The target is a polymerase beta nucleotidyltransferase domain-containing protein from Methanosarcinales, possibly just one domain of it.

Target sequence: MDETPTTLDEIAGKIVNTIHPEKIIIFGSPAYSEPTEKSDIGILVIMETAKREIERIVVVNKLIREHRKKIDFNILVKTPAEVKHRLEICDPVISETISIGKVLARRKITHKTTKPLIT

The starting design is a helical minibinder of 94 residues: SWAAYKLQNKQALLVEALDDLPEADDKEEAEKVRKALKKLDRELGKMKKKGAFPPGELRKALEEVRDIAMERAKKHPKVEGRFKEFFEELAKAQ

A model of the two together, with the target as the first chain:
Amino acid sequence: MDETPTTLDEIAGKIVNTIHPEKIIIFGSPAYSEPTEKSDIGILVIMETAKREIERIVVVNKLIREHRKKIDFNILVKTPAEVKHRLEICDPVISETISIGKVLARRKITHKTTKPLIT
Amino acid sequence: SWAAYKLQNKQALLVEALDDLPEADDKEEAEKVRKALKKLDRELGKMKKKGAFPPGELRKALEEVRDIAMERAKKHPKVEGRFKEFFEELAKAQ
Repeated sequence: MDETPTTLDEIAGKIVNTIHPEKIIIFGSPAYSEPTEKSDIGILVIMETAKREIERIVVVNKLIREHRKKIDFNILVKTPAEVKHRLEICDPVISETISIGKVLARRKITHKTTKPLIT
Repeated sequence: SWAAYKLQNKQALLVEALDDLPEADDKEEAEKVRKALKKLDRELGKMKKKGAFPPGELRKALEEVRDIAMERAKKHPKVEGRFKEFFEELAKAQ
């Protein structure tokens, strides 16, 4: 878990400004400790894309490379349709992320512009 | 499963490391890398569909990509040390 309040905002901003996702959700298991207290922090990026899933993850990892020096992140990048499918088959990771994850950014659909809302 | 997503992230780290290498002049070597990455992706896909099995085949595919990456890194001494350190850290995370 990042103890600096603006680090997650910086990460969300870099992702939003470059690939314009529909939503960014952070999740993790802070009650589960291993040698590092920050292990198993995940970021789910939801966006439309034609890329293969590995390519999507590489793009995000490169965008946040400087932040990855301090914190190990696990990146998931799925389309809205893929998220719906994973929920239908009760994927425990996706289900938990959607249910109790913290939304870092979401896109509002407006008549004139699509602007992200970073929380 | 979370384990499957973490392995997918390890695959992405390998791809990123290969992207960080200086541009390769050898088209045949680049094709070997591409084929190895496709094999890794296929083995990870099997694990996601059928659960965690077989681990040995996934490990072998990961090692094949690592070996190719390290062989390319030998041609670029300035980055070879970084790649050795990176793959050592990746192995510890397993």

The target's site combines a helical face, where hydrophobic Ile54, Ile57 and Val58 lead toward basic Lys62, Arg65 and Arg68, with strand residues including Phe27, Asn74, Ile75 and Leu76. The binder approaches mainly through its first helix.

None of these binders has been made or tested, so all structures and outcomes are predictions. Each trial applies one or more swaps to the incumbent, the best binder so far, and only an improvement is carried forward.

## Trial 1

Problem: Is there any binding penalty from Gln8Asp + Glu16Met?

Solution: None is predicted, and no bonus either. In the first helix, Asp8 gives up glutamine's packing and sits near the target's like-charged Glu53. Met16 trades salt bridges for packing along target Asn61, Lys62 and Arg65. A loss and a gain may cancel.

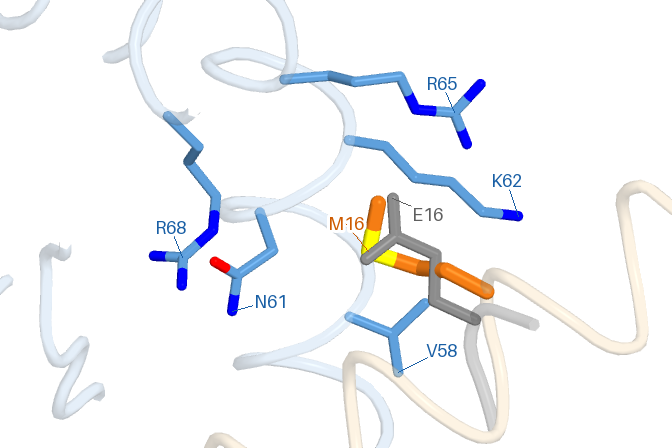
Glu16Met, old side chain gray and new orange, with target Asn61, Lys62, Arg65 and Arg68 in blue. Each close-up shows one of several predicted models, with close polar atoms joined by dashes; the description keeps to bonds found in a majority of the models.

## Trial 2

Problem: How would Asn9Gly + Asp20Met change the interaction with the target?

Solution: It is predicted to weaken it. Binder Asn9 hydrogen-bonds to the target's Ile75 backbone, and binder Asp20 pairs with target Arg65. Neither replacement keeps a lasting contact, so either loss could matter.

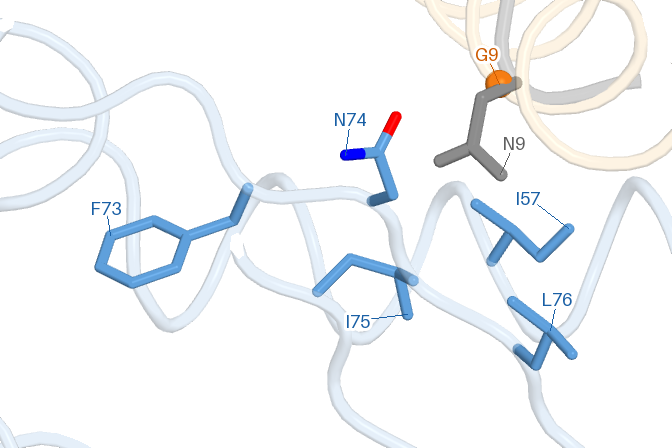
Asn9Gly, with target Asn74, Ile75 and Leu76.

## Trial 3

Problem: Is binding better after Ala12Leu, or not?

Solution: Not. It is predicted to be far worse. The binder's Ala12 rests against target Ile57, and with leucine the binder cannot be placed reliably. There is probably too little room between the helices.

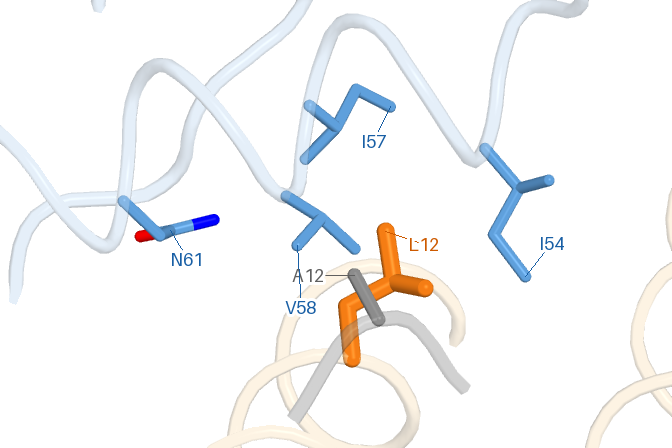
Ala12Leu, with target Ile54, Ile57, Val58 and Asn61.

## Trial 4

Problem: Does the Ser1Ala + Glu16Asp variant bind less well than the incumbent?

Solution: Yes, less well, by prediction. At the binder's tip, Ala1 gains contact with target Pro92. Asp16 keeps the salt bridge to target Arg65 but loses Arg68, suggesting that its shorter reach is costly.

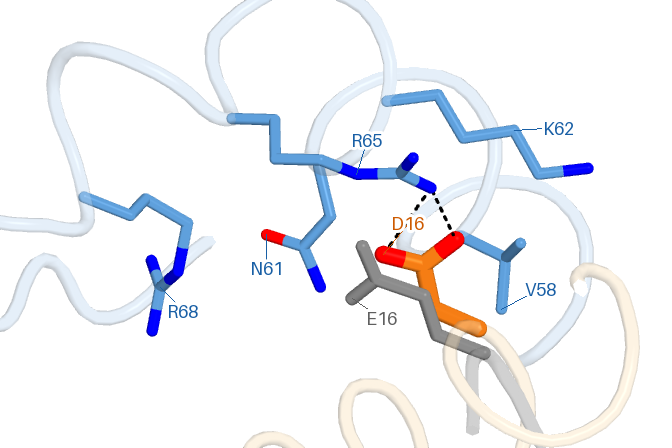
Glu16Asp, with target Lys62, Arg65 and Arg68.

## Trial 5

Problem: Does Ala12Met carry any binding penalty?

Solution: Yes, a large predicted penalty. Replacing the alanine against target Ile57 again leaves no trustworthy model of the complex. Methionine is flexible and unbranched, so size seems the likelier obstacle than shape.

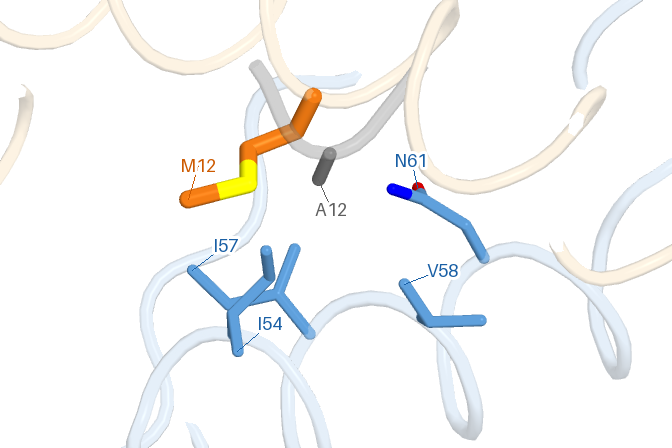
Ala12Met, with target Ile54, Ile57, Val58 and Asn61.

## Trial 6

Problem: What would Asn9Ser + Glu16Asp do to the interaction?

Solution: It would weaken it, as modelled. Ser9 preserves the hydrogen bond to target Ile75 but no longer packs against it, and Asp16 again misses target Arg68. New contacts elsewhere, including binder Lys10 with target Asp72, apparently fail to compensate.

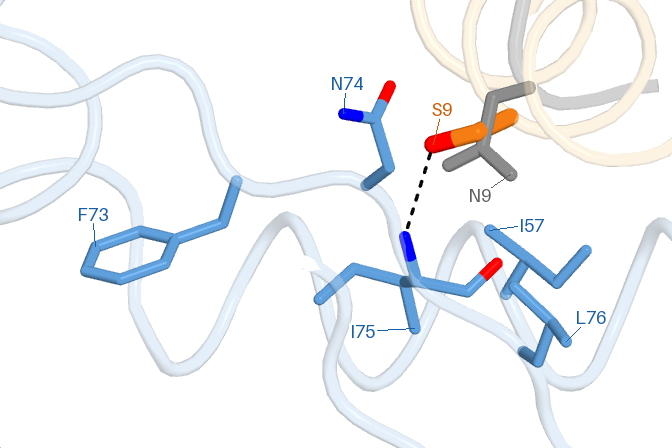
Asn9Ser, with target Asn74, Ile75 and Leu76.

## Trial 7

Problem: Is binding better after Val15Ile + Asp20Asn, or not?

Solution: Not better; predicted binding is about unchanged. Ile15 covers target Ile54 and Val58 as valine does, while Asn20 gives up the salt bridge to target Arg65. That bridge may be dispensable, unless the larger isoleucine offsets its loss.

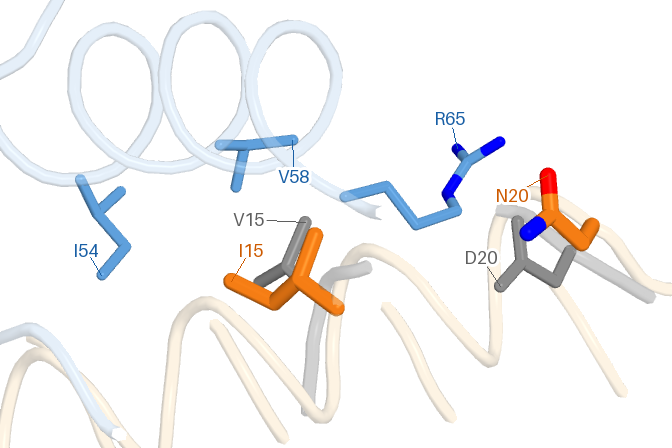
Val15Ile + Asp20Asn, with target Ile54, Val58 and Arg65.

## Trial 8

Problem: Does the Trp2Lys + Asn9Thr variant bind less well than the incumbent?

Solution: Yes, its computed binding is weaker. Binder Trp2 lies against target Phe27, Asp40, Asn74 and Val93, whereas lysine only grazes Val93. Thr9 keeps the backbone hydrogen bond but loses asparagine's packing. Both swaps may contribute.

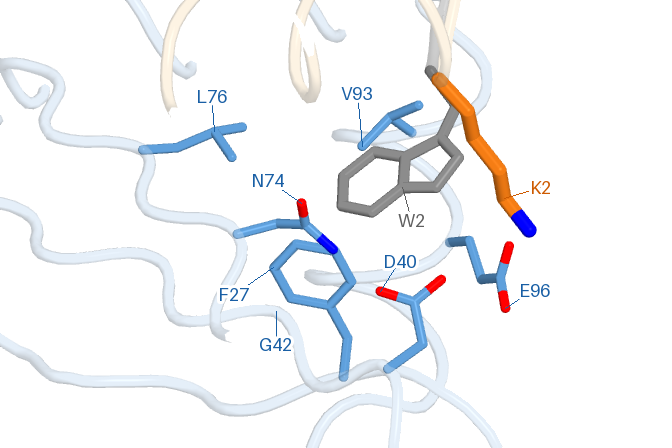
Trp2Lys, with target Phe27, Asp40, Asn74 and Val93.

## Trial 9

Problem: Is there any binding penalty from Trp2Arg?

Solution: None; it is a predicted bonus, and this design becomes the incumbent. Arg2 exchanges tryptophan's packing and its hydrogen bond to target Asp40 for a salt bridge with target Glu96. Arginine's longer reach may allow a pairing that lysine does not make.

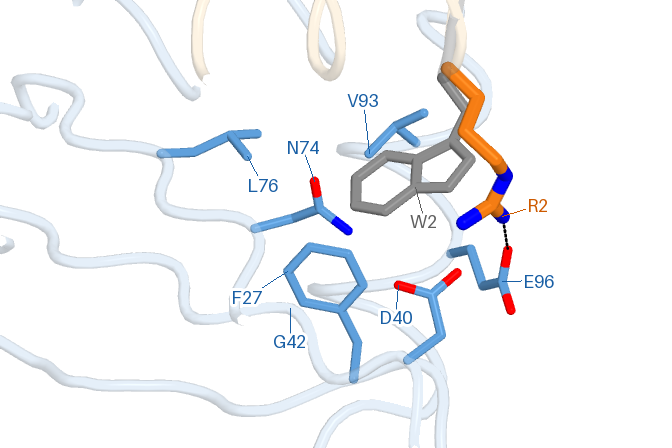
Trp2Arg, with target Phe27, Asp40, Val93 and Glu96.

## Trial 10

Problem: How would Ala91Leu change the interaction with the target?

Solution: It is expected to weaken it. Neither residue at this position in the binder's fourth helix touches the target consistently, so the contacts do not explain the result.

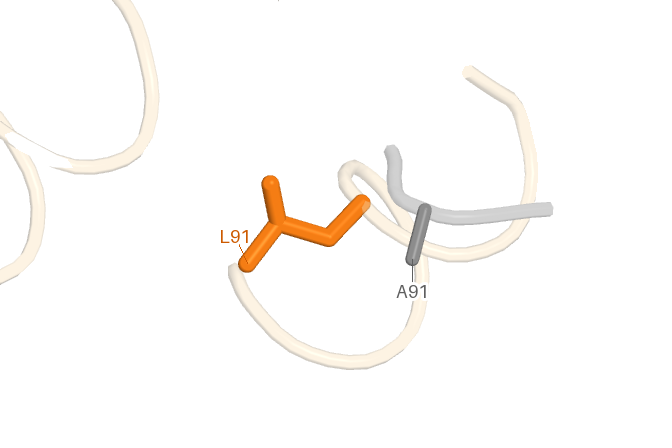
Ala91Leu, with the old binder laid onto the new pose and no target residue near enough to draw.

## Trial 11

Problem: Is binding better after Lys6Glu + Asp19Ile, or not?

Solution: Not. It is worse in the prediction. The swaps remove salt bridges from binder Lys6 to target Asp40 and from binder Asp19 to target Lys62. Both replacements make only glancing contact, so lost charge pairing is a plausible cause.

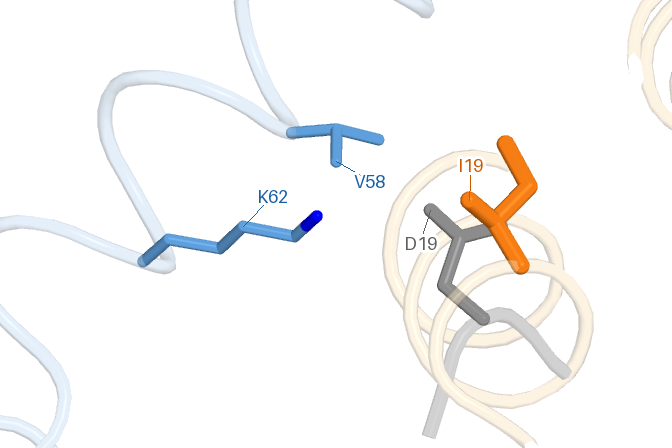
Asp19Ile, with target Val58 and Lys62.

## Trial 12

Problem: Does the Tyr5Lys + Ala12Ile variant bind less well than the incumbent?

Solution: Yes, less well, as modelled. Lys5 loses tyrosine's packing against target Leu76, Lys78 and Val93 and its hydrogen bond to Asp91. Ile12 touches target Ile54 and Ile57, but binder Asn9 loses its bond to the strand, perhaps because the added bulk displaces the helix.

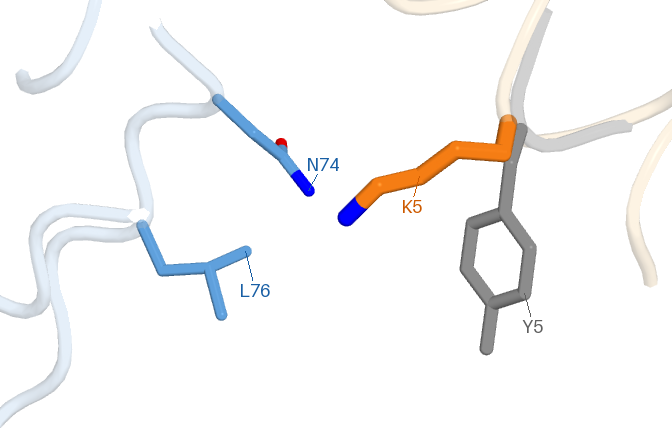
Tyr5Lys, with the old binder laid onto the new pose beside target Asn74 and Leu76.

## Trial 13

Problem: Does Lys6Gln bring any binding penalty?

Solution: Yes, a predicted penalty. Neutral Gln6 cannot form lysine's salt bridge to target Asp40 and merely brushes target Asn74. Together with the glutamate variant, this suggests that positive charge helps here in this incumbent.

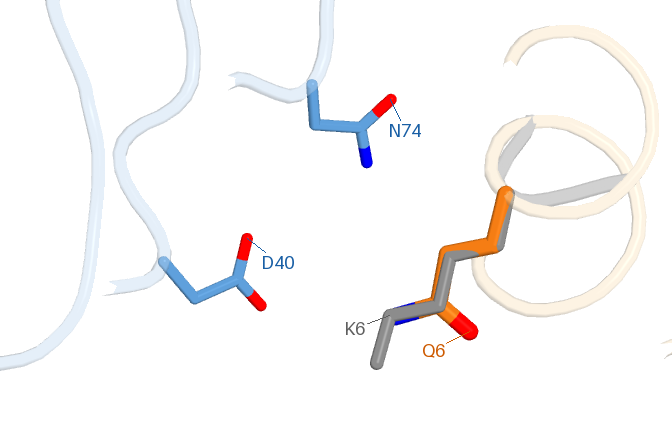
Lys6Gln, with target Asp40 and Asn74.

## Trial 14

Problem: How would Gln8Thr alter the interaction?

Solution: It would weaken the modelled interaction. In the incumbent, Gln8 hydrogen-bonds to target Glu53 and leans on Ile57. Threonine touches target Glu53 and Ile54 but loses both the bond and Ile57, probably for lack of reach.

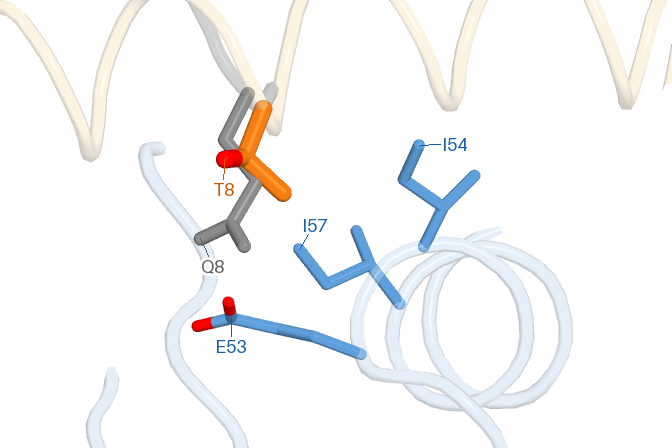
Gln8Thr, with target Glu53, Ile54 and Ile57.

## Trial 15

Problem: Is binding better after Gln11Ala + Glu16Ile, or not?

Solution: Better, yes, by prediction, and both swaps join the incumbent. Ala11 largely lets go of target Ile54. Ile16 exchanges salt bridges for packing against target Val58, Asn61 and Lys62, while binder Leu13 gains target Asn61 and Arg68. Nonpolar packing may suit this stretch better than charge pairing, though neither swap is tried alone.

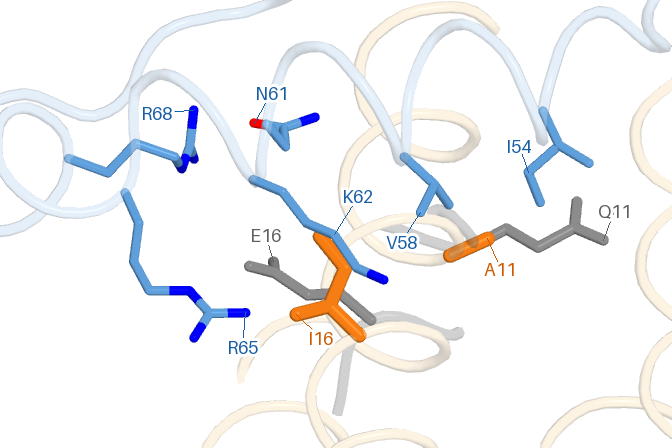
Gln11Ala + Glu16Ile, with target Ile54, Val58, Asn61 and Lys62.

## Trial 16

Problem: Does the Gln8Ala variant bind less well than the incumbent?

Solution: Yes, far less well in the prediction. Binder Gln8 packs against target Glu53 and Ile57, while alanine scarcely reaches Ile57. Length again seems important; the earlier tolerance of aspartate here may reflect compensation by Glu16Met.

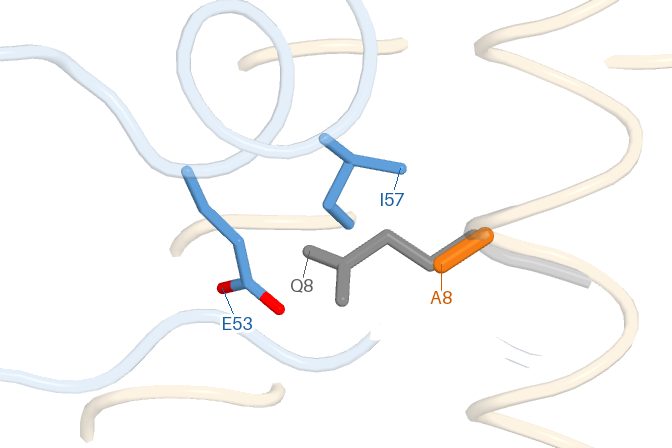
Gln8Ala, with target Glu53 and Ile57.

## Trial 17

Problem: Is there any binding penalty from Arg2Trp + Phe53Lys?

Solution: None; the computed effect is a bonus, and both swaps are kept. By now binder Arg2 lacks its Glu96 bridge and only skims the target. Tryptophan restores packing against target Phe27, Asp40, Asn74 and Val93 and the hydrogen bond to Asp40, although binder Lys6 loses its salt bridge. Binder loop position 53 makes no stable target contact either way, but its contribution cannot be excluded.

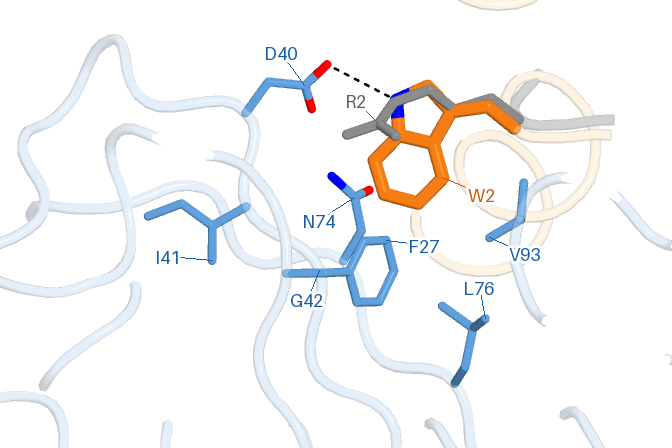
Arg2Trp, with target Phe27, Asp40, Asn74 and Val93.

## Trial 18

Problem: How would Ile16Val + Ala93Glu change the interaction?

Solution: It is predicted to weaken it greatly. Val16 keeps target Val58 and Lys62 but loses Asn61, and binder Lys10 parts from target Asp72. Binder position 93, in the fourth helix, stays off the interface. Reduced packing may contribute, but an indirect effect of Glu93 is also possible.

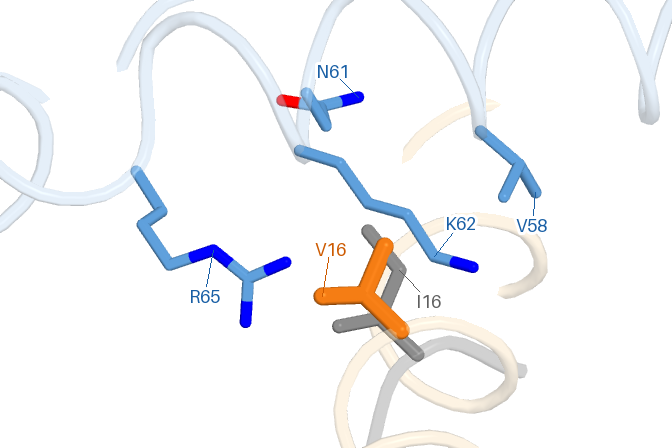
Ile16Val, with target Val58, Asn61 and Lys62.

## What the target wants

The best design comes from trial 17. It differs from the start by Gln11Ala + Glu16Ile + Phe53Lys and is predicted to bind far better, with a confidently modelled interface.

Final sequence: SWAAYKLQNKAALLVIALDDLPEADDKEEAEKVRKALKKLDRELGKMKKKGAKPPGELRKALEEVRDIAMERAKKHPKVEGRFKEFFEELAKAQ

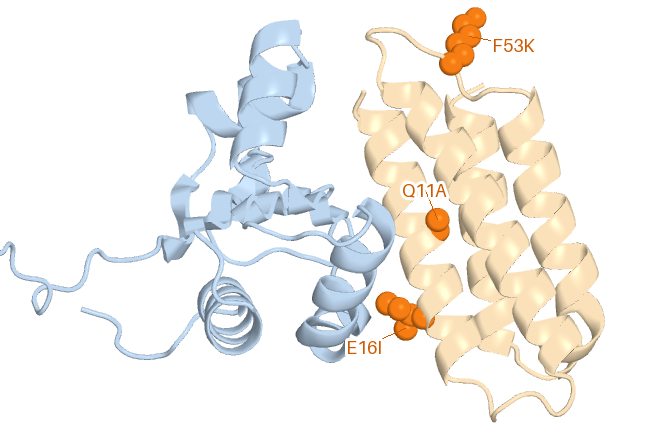
The final complex, target pale blue and binder pale orange, with side chains that differ from the start as orange spheres.

The predictions favor a first helix that spans the target's strands and helical face. Toward the strands, they favor aromatic Trp2 and Tyr5 on the binder, plus Asn9, which both packs and bonds to the target backbone. Arginine is an alternative at position 2 when it reaches target Glu96.

Along the helical face, they favor a long, polar Gln8, a small Ala12, and nonpolar residues at binder positions 13, 15 and 16, with isoleucine at 16. Binder Lys10, Asp19, Asp20 and Asp41 add salt bridges to target Asp72, Lys62, Arg65 and Arg52, respectively, though their individual worth is unresolved.

The predictions argue against bulk at binder position 12, shorter side chains at 8, 9 or 16, and replacing the positive charge at 6. The evidence at 6, 8 and 12 is the most direct, because it comes from single swaps.